# Reading the interface of a minibinder against a DUF1203 protein

The starting design is an 82-residue minibinder that sets two helices against its target, a DUF1203 domain-containing protein from Pseudomonadota.

Starting design: QKPKSDEDLQDMLYFALLEFQKFVQENYGEVTLKQLRMFKDYWNENKDLFRYVKNAEEFSELNLEFSKKFVRRKLPEELAKR

Target, possibly one domain of the full protein: MSFVVTGLPAQDFQPLFGLPDEALAARGVQRMSVTAPLGFPCRISLEDRPVGDTVLLMNFEHQPADTPFRSRHAIFVGEQANKAARYVDELPPVLAARPFTSLRAFDAAGMMTDGALVAVGDLPDEIRRMLDAPGTAYLHAHYPGRGCFAARIARA

Predicted complex (target, then binder):
Amino acid sequence: MSFVVTGLPAQDFQPLFGLPDEALAARGVQRMSVTAPLGFPCRISLEDRPVGDTVLLMNFEHQPADTPFRSRHAIFVGEQANKAARYVDELPPVLAARPFTSLRAFDAAGMMTDGALVAVGDLPDEIRRMLDAPGTAYLHAHYPGRGCFAARIARA
Amino acid sequence: QKPKSDEDLQDMLYFALLEFQKFVQENYGEVTLKQLRMFKDYWNENKDLFRYVKNAEEFSELNLEFSKKFVRRKLPEELAKR
Repeated sequence: MSFVVTGLPAQDFQPLFGLPDEALAARGVQRMSVTAPLGFPCRISLEDRPVGDTVLLMNFEHQPADTPFRSRHAIFVGEQANKAARYVDELPPVLAARPFTSLRAFDAAGMMTDGALVAVGDLPDEIRRMLDAPGTAYLHAHYPGRGCFAARIARA
Repeated sequence: QKPKSDEDLQDMLYFALLEFQKFVQENYGEVTLKQLRMFKDYWNENKDLFRYVKNAEEFSELNLEFSKKFVRRKLPEELAKR
């Protein structure tokens, strides 16, 4: 079966782009300059932003469903990101570049139905296994350790 | 050797909920949102018990015993019997 990894909708974040730092701070958002080639993964483009880019750091409710699994984490979005990325049957750079990914499977109500820590070489097969299970509506990928939301994954 | 941070425990909570859900489903049948919310609150009140777990196996063993205790002490008699 085919899967797709999608970035967050760019239109949800574009009103923040170019705002003065004080206007961003009023919304709980912090602009940062990218200082290293890894470590600043954009949730819209699904790429680590290159040195010299600006990114916005914010707390984002990646699982808003009214269940005990409702959750939020800090994320980066790149200020140059104009279109949500779409990767079909392949891993975006933000996942491909990490040795492990924490996968969470959810039903349509936002209840978690499965979870695993997965080595990057096994990640496409594990994505397909979880999506093939009855009741799975979508997956979330998280970075292990701090647990930050990385990407949404669904059947293509 | 380091104790888990509050951020680490937040991530661990969601796996604890998943494991509790599986435990109830395997032994008692349906799990309700109310039961999951009650477990989440109880786990958060006692999260310090999990600060020194060394690996996923130790976490799951501790969380299973924690889940059994929760069922005996906090859930309706009907569920606890099944």

Helix 1 of the binder lies across target strands and loops, with Asp11 forming a salt bridge to target Arg104, and Phe15 and Leu18 resting against target Met112. Helix 2 meets the target loop around Pro68. All structures and outcomes here reflect what a computer model predicts, and none comes from an experiment.

Each mutant makes one change to the template, meaning the best design so far, and is judged against it.

## 1. Leu36→Phe

What happens when Leu36, on binder helix 2, becomes a larger, aromatic residue?

Result: The change is predicted to impair binding severely. Leu36 rests against target Pro68, whereas the mutant cannot be placed reliably on the target. Phenylalanine is also hydrophobic, so its shape may be the difficulty. Leu36 stays.

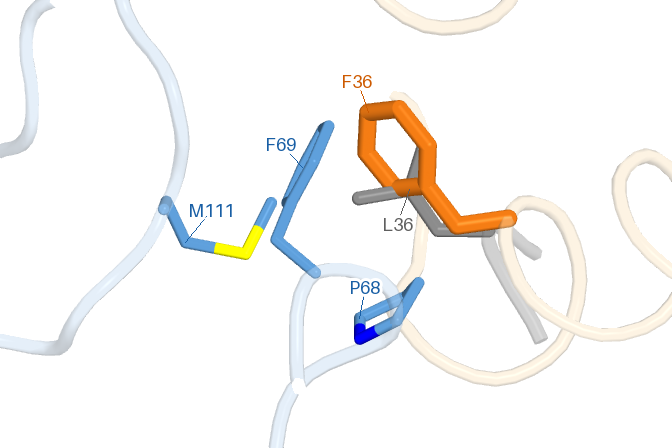
Leu36→Phe, with the old side chain in gray, the new one in orange, and target Pro68, Phe69 and Met111 in blue. The close-ups each come from a single predicted structure, whose polar contacts are dashed; the text counts only contacts that most of the models share.

## 2. Arg37→Trp

How does the binder fare with tryptophan in place of the charged Arg37 on helix 2?

Result: Tryptophan is expected to enhance affinity. Arginine touches target Pro68 and makes a salt bridge and a backbone hydrogen bond with target Asp66. Tryptophan gives up those polar links and lies against target Thr67 and Pro68, suggesting that a broad ring suits this loop better. This mutant becomes the template.

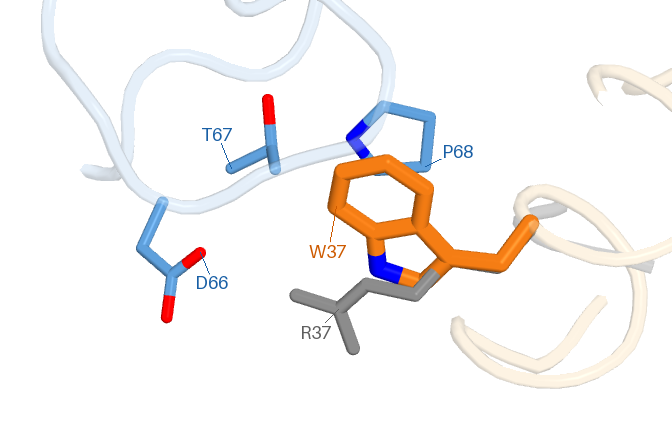
Arg37→Trp beside target Asp66, Thr67 and Pro68.

## 3. Asp8→Glu

Does it matter if the acidic Asp8 on binder helix 1 grows by one carbon?

Result: The change is predicted to be helpful, and Glu8 joins Trp37 in the template. Both acids only graze target Gly145 and Arg146, so the contacts do not explain the gain.

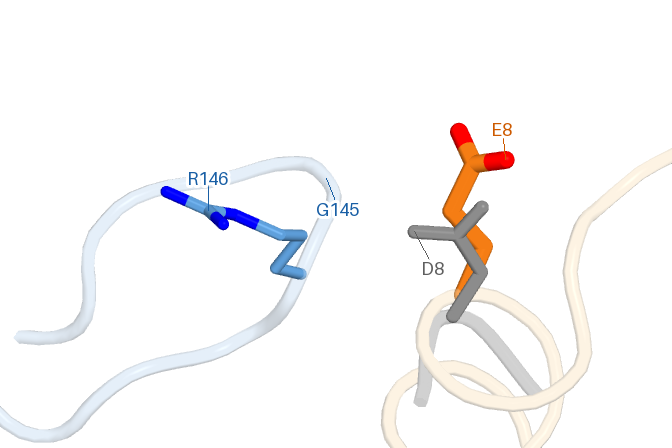
Asp8→Glu near target Gly145 and Arg146.

## 4. Leu17→Lys

What follows from putting a positive charge at binder position 17, on helix 1?

Result: A large loss of affinity is expected, and Leu17 is kept. Leucine sits against target Pro68 and Phe69, but with lysine the model finds no convincing bound arrangement. These nonpolar neighbors probably offer a charged group little in return for the water it must shed.

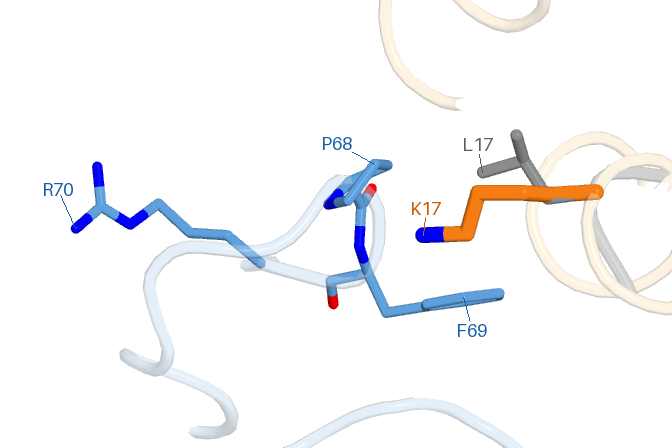
Leu17→Lys, laid onto the template's pose, with target Pro68, Phe69 and Arg70.

## 5. Leu18→Arg

How does arginine compare with leucine at the next position along binder helix 1?

Result: Arginine is predicted to diminish binding sharply. Leu18 contacts target Met112, Thr113 and Asp114. Arginine keeps the first two and hydrogen-bonds to the Thr113 backbone, but loses Asp114, while binder Gln21 loses its hydrogen bond to the target Met112 backbone. The new bond apparently cannot make up for a disturbed fit, and Leu18 stays.

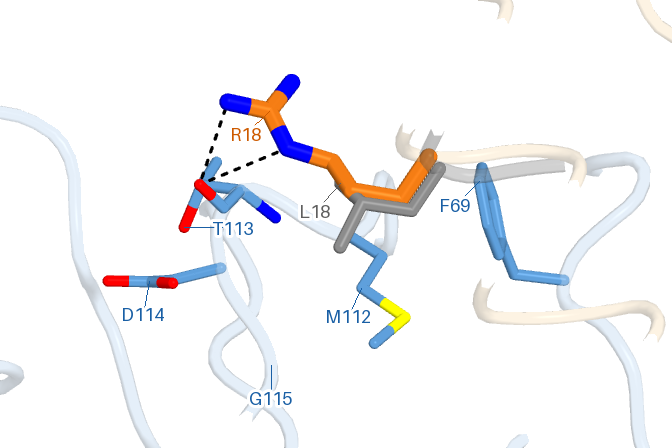
Leu18→Arg among target Phe69, Met112, Thr113 and Asp114.

## 6. Lys22→Met

What is the effect of replacing Lys22, on binder helix 1, with uncharged methionine?

Result: This change is predicted to be very harmful. Lysine only brushes target Thr113 and Asp114, yet the mutant has no dependable placement on the target. Attraction to the negative Asp114 may contribute, but such light contacts do not explain so large an effect. The template keeps Lys22.

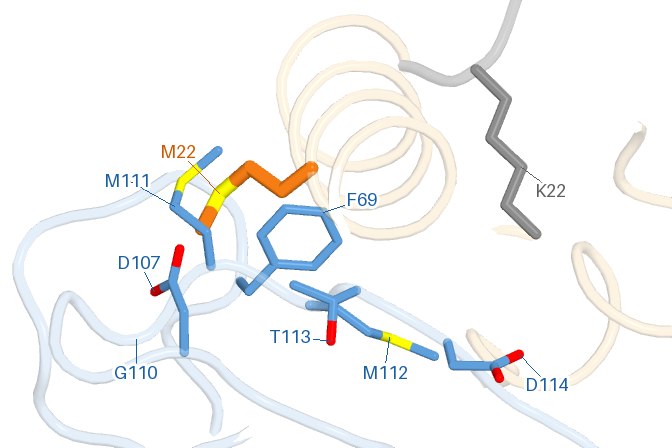
Lys22→Met, laid onto the template's pose, with target residues including Met112, Thr113 and Asp114.

## 7. Leu18→Lys

How does lysine, slimmer at its tip than arginine, fare at binder position 18?

Result: Lysine is expected to reduce affinity greatly, so leucine remains. The template's contacts with target Met112, Thr113 and Asp114 give way to a complex too uncertain to interpret. Together with the arginine mutant, this suggests that long, positive side chains fit the site poorly.

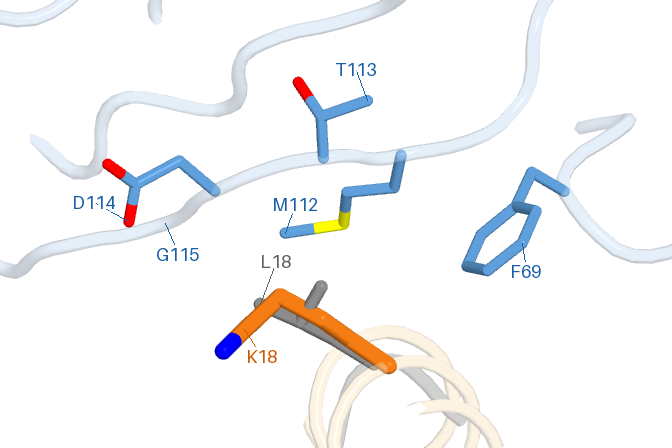
Leu18→Lys with target Phe69 and the stretch from Met112 to Gly115.

## 8. Phe15→Tyr

What does adding a hydroxyl to the ring of Phe15, on binder helix 1, do?

Result: The addition is predicted to impair binding. Tyrosine keeps phenylalanine's contacts with target Met112 and Gly115 and adds hydrogen bonds to target Ser102 and the Leu103 backbone. Taking the hydroxyl out of water may cost more than those bonds return. Phe15 is retained.

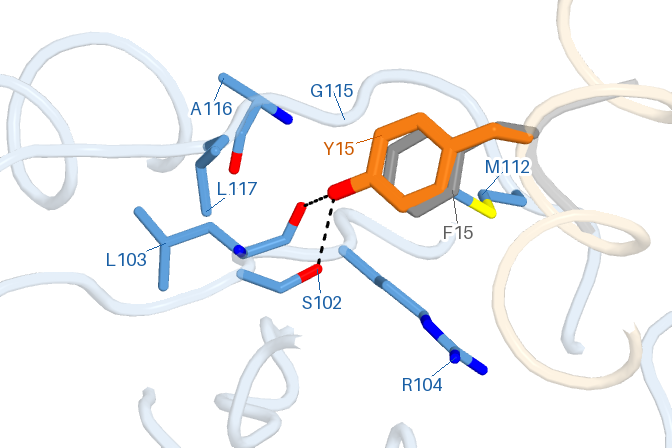
Phe15→Tyr near target Ser102, Leu103, Met112 and Gly115.

## 9. Leu18→Asn

What if binder Leu18 becomes asparagine, which is similar in size and neutral, but polar?

Result: Predicted binding is greatly diminished, and the template is unchanged. Asparagine touches target Met112 but no longer Thr113 or Asp114, although binder Phe15 gains contact with target Ala116. Charge alone therefore cannot explain the results at position 18; leucine's nonpolar surface is likely what matters.

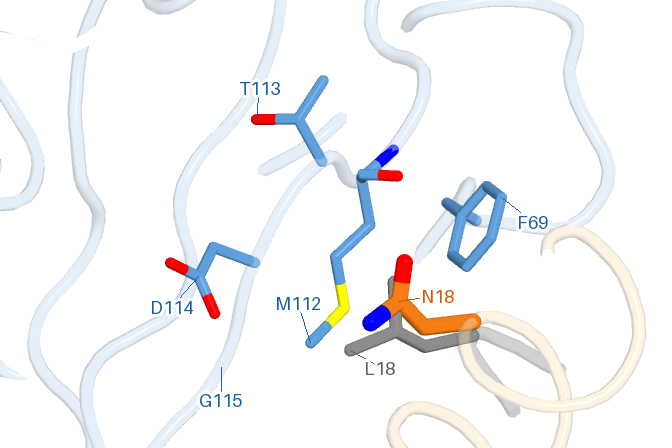
Leu18→Asn beside target Met112, Thr113 and Asp114.

## 10. Tyr14→Gln

How does the binder respond when the aromatic Tyr14 on helix 1 gives way to glutamine?

Result: Glutamine is predicted to improve binding. In the template, tyrosine touches target Phe69, Ser71 and Arg104 and hydrogen-bonds to the target Arg70 backbone. Glutamine keeps only the Phe69 contact. These losses do not explain the gain, though a smaller side chain might let the helix settle more comfortably. Gln14 is carried forward in the new template.

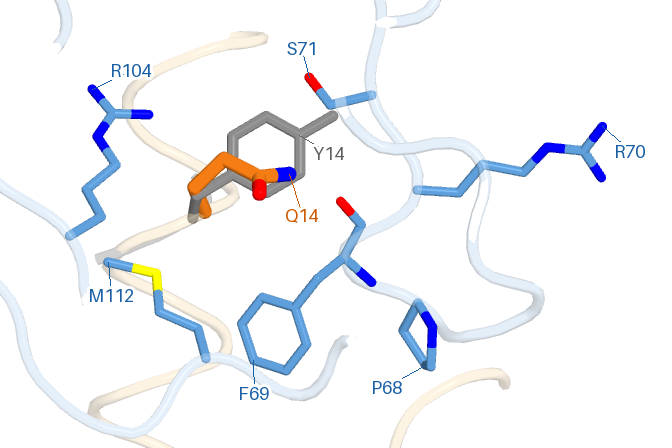
Tyr14→Gln with target Phe69, Arg70, Ser71 and Arg104.

## 11. Trp37→Phe

What happens with a smaller aromatic side chain at position 37 of binder helix 2?

Result: The change is predicted to be harmless but brings no clear gain, so Trp37 stays. Phenylalanine lies against target Thr67 and Pro68 just as tryptophan does, which suggests that a single ring covers this patch adequately.

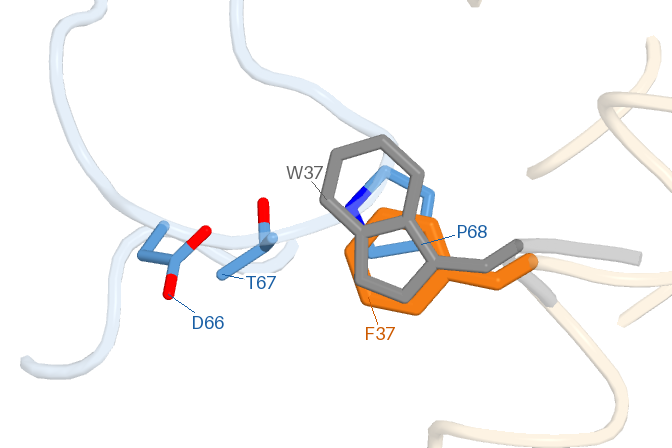
Trp37→Phe beside target Asp66, Thr67 and Pro68.

## 12. Asp11→Trp

What comes of exchanging the small, acidic Asp11 on binder helix 1 for tryptophan?

Result: The exchange is expected to reduce affinity steeply. Both residues touch target Arg146 and Gly147, but tryptophan trades the salt bridge with target Arg104 for a hydrogen bond to the target Gly145 backbone. The lost charge pairing, the added bulk or both may be responsible. Asp11 is kept.

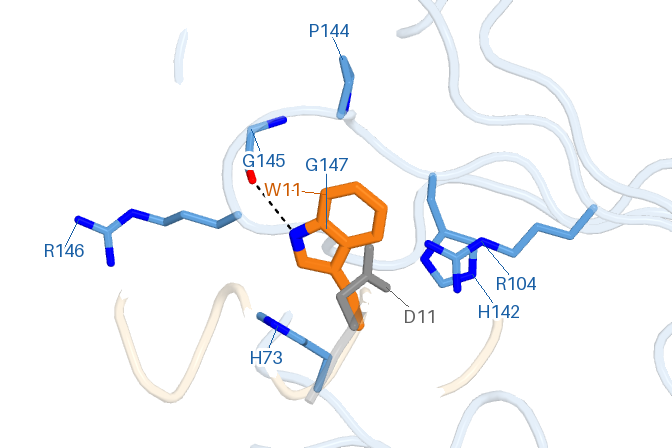
Asp11→Trp among target Arg104, Gly145, Arg146 and Gly147.

## 13. Glu7→Ile

How does nonpolar isoleucine compare with Glu7, near the start of binder helix 1?

Result: Expected affinity is about the same. In the template, glutamate both leans on target Arg146 and forms a salt bridge with it. Isoleucine keeps the contact without the bridge, so this charge pair seems to add little overall. Glu7 remains.

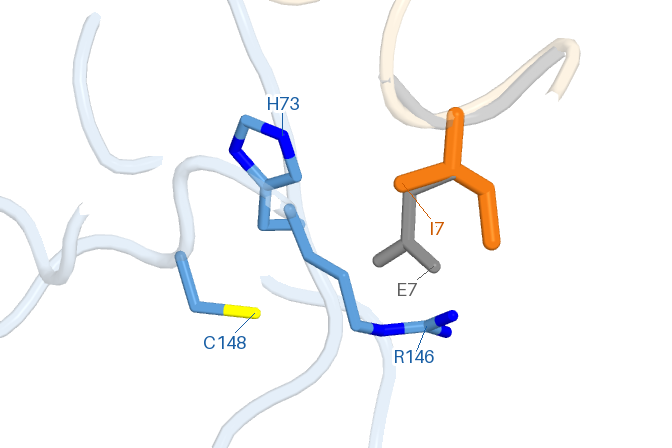
Glu7→Ile near target His73, Arg146 and Cys148.

## 14. Trp37→Leu

What does leucine, hydrophobic but without a ring, do at binder position 37?

Result: Leucine is predicted to diminish binding, and the template keeps tryptophan. The smaller side chain reaches target Pro68 but loses Thr67, while binder Leu33 gains a contact with that proline. Since tryptophan and phenylalanine both span Thr67 and Pro68, a flat aromatic face appears to be the useful feature.

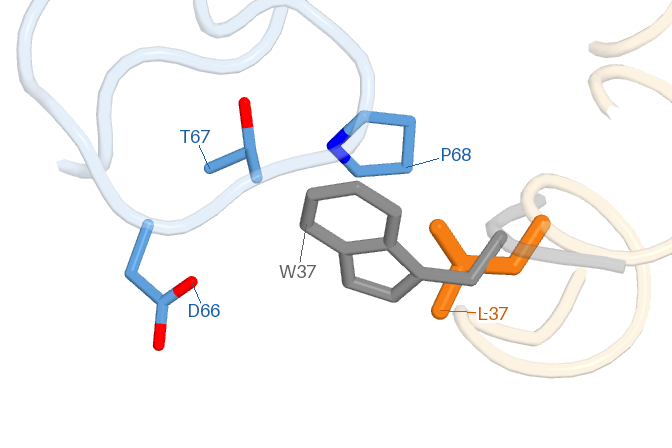
Trp37→Leu with target Asp66, Thr67 and Pro68.

## 15. Lys40→Phe

What is the outcome when Lys40, on binder helix 2, becomes phenylalanine?

Result: Predicted binding hardly shifts, and Lys40 stays. Phenylalanine still touches target Pro68 but loses lysine's hydrogen bond to its backbone. Meanwhile, binder Gln21 gains contact with target Phe69, and binder Leu33 switches from target Met111 to Pro68. These gains and losses may roughly cancel.

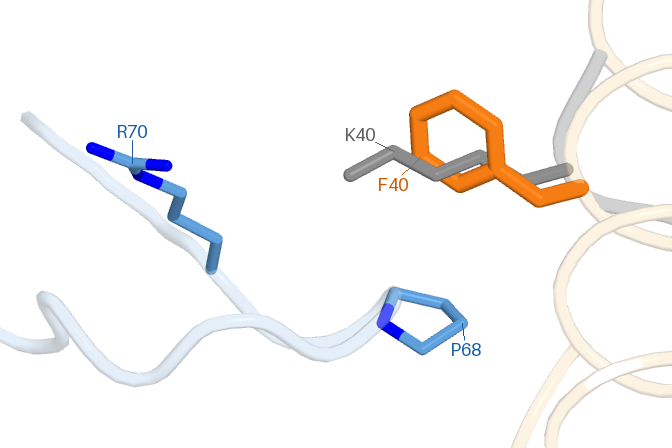
Lys40→Phe beside target Pro68 and Arg70.

## 16. Glu8→Met

How does a long but uncharged side chain perform at position 8 of binder helix 1?

Result: Methionine is predicted to be neither helpful nor harmful. Glu8 rests against target Arg146 in the current template. Methionine does too and also reaches target Gly145, while binder Asp11 loses its Arg146 contact. Given the earlier gain over aspartate, reach may matter more than charge here. Glu8 is retained.

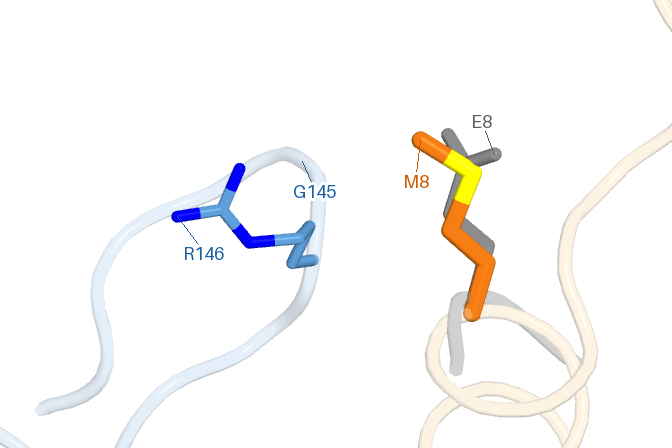
Glu8→Met near target Gly145 and Arg146.

## 17. Glu7→Asp

Does shortening the acid at binder position 7 make a difference?

Result: The change is expected to leave affinity much as it is, so Glu7 stays. Aspartate preserves the salt bridge with target Arg146 but no longer nestles against it. Isoleucine does the reverse, suggesting that either kind of interaction is enough.

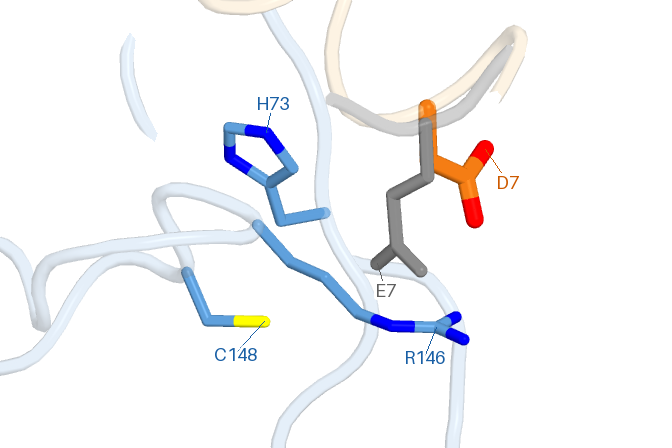
Glu7→Asp with target His73, Arg146 and Cys148.

## 18. Leu36→Lys

What happens when flexible, charged lysine takes the place of Leu36 on binder helix 2?

Result: Lysine is predicted to impair binding badly. In the template, leucine touches target Pro68 and Met111, whereas lysine keeps only Met111. Binder Asp11, Gln21 and Leu33 gain contacts with target His73, Phe69 and Pro68, respectively, without offsetting the loss. As phenylalanine also fares poorly, the site seems to favor a compact, nonpolar side chain. Leu36 stays.

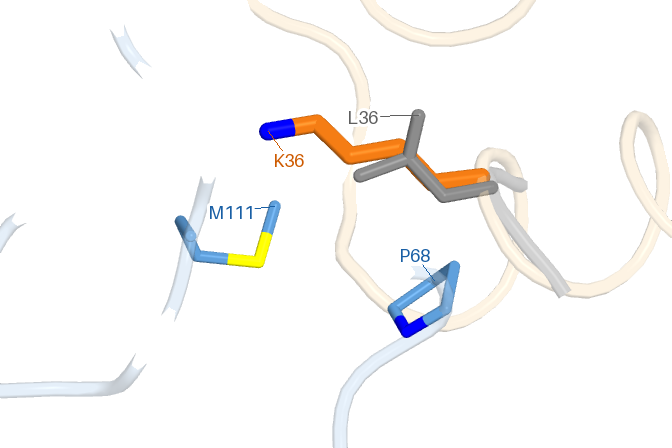
Leu36→Lys beside target Pro68 and Met111.

## The final design and what the target wants

The best design of the series combines Asp8→Glu, Tyr14→Gln and Arg37→Trp. It is modelled with a confident interface and is predicted to bind far better than the starting design.

Final design: QKPKSDEELQDMLQFALLEFQKFVQENYGEVTLKQLWMFKDYWNENKDLFRYVKNAEEFSELNLEFSKKFVRRKLPEELAKR

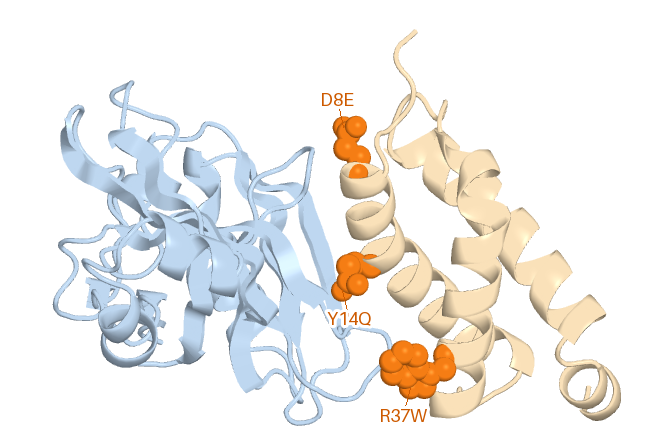
The whole final complex, with the target in pale blue, the binder in pale orange and the side chains that differ from the start as orange spheres.

The predictions favor a nonpolar core of binder leucines: Leu17 against target Pro68 and Phe69, Leu18 along target Met112 to Asp114, and Leu36 against target Pro68 and Met111. Around that core, they favor a binder with aspartate at 11 to pair with target Arg104, phenylalanine at 15, and an aromatic ring at 37 to cover target Thr67 and Pro68. For less clear reasons, they prefer glutamine to tyrosine at 14, lysine to methionine at 22, and glutamate to aspartate at 8, where methionine also serves. Binder positions 7 and 40 tolerate the alternatives tried.

On the same evidence, a binder should avoid lysine at 17, positive or polar residues at 18, phenylalanine or lysine at 36 and tryptophan at 11, with smaller predicted penalties for tyrosine at 15 and leucine at 37. Extra hydrogen bonds are no guarantee of a gain: across the core, the predictions favor well-fitted nonpolar side chains.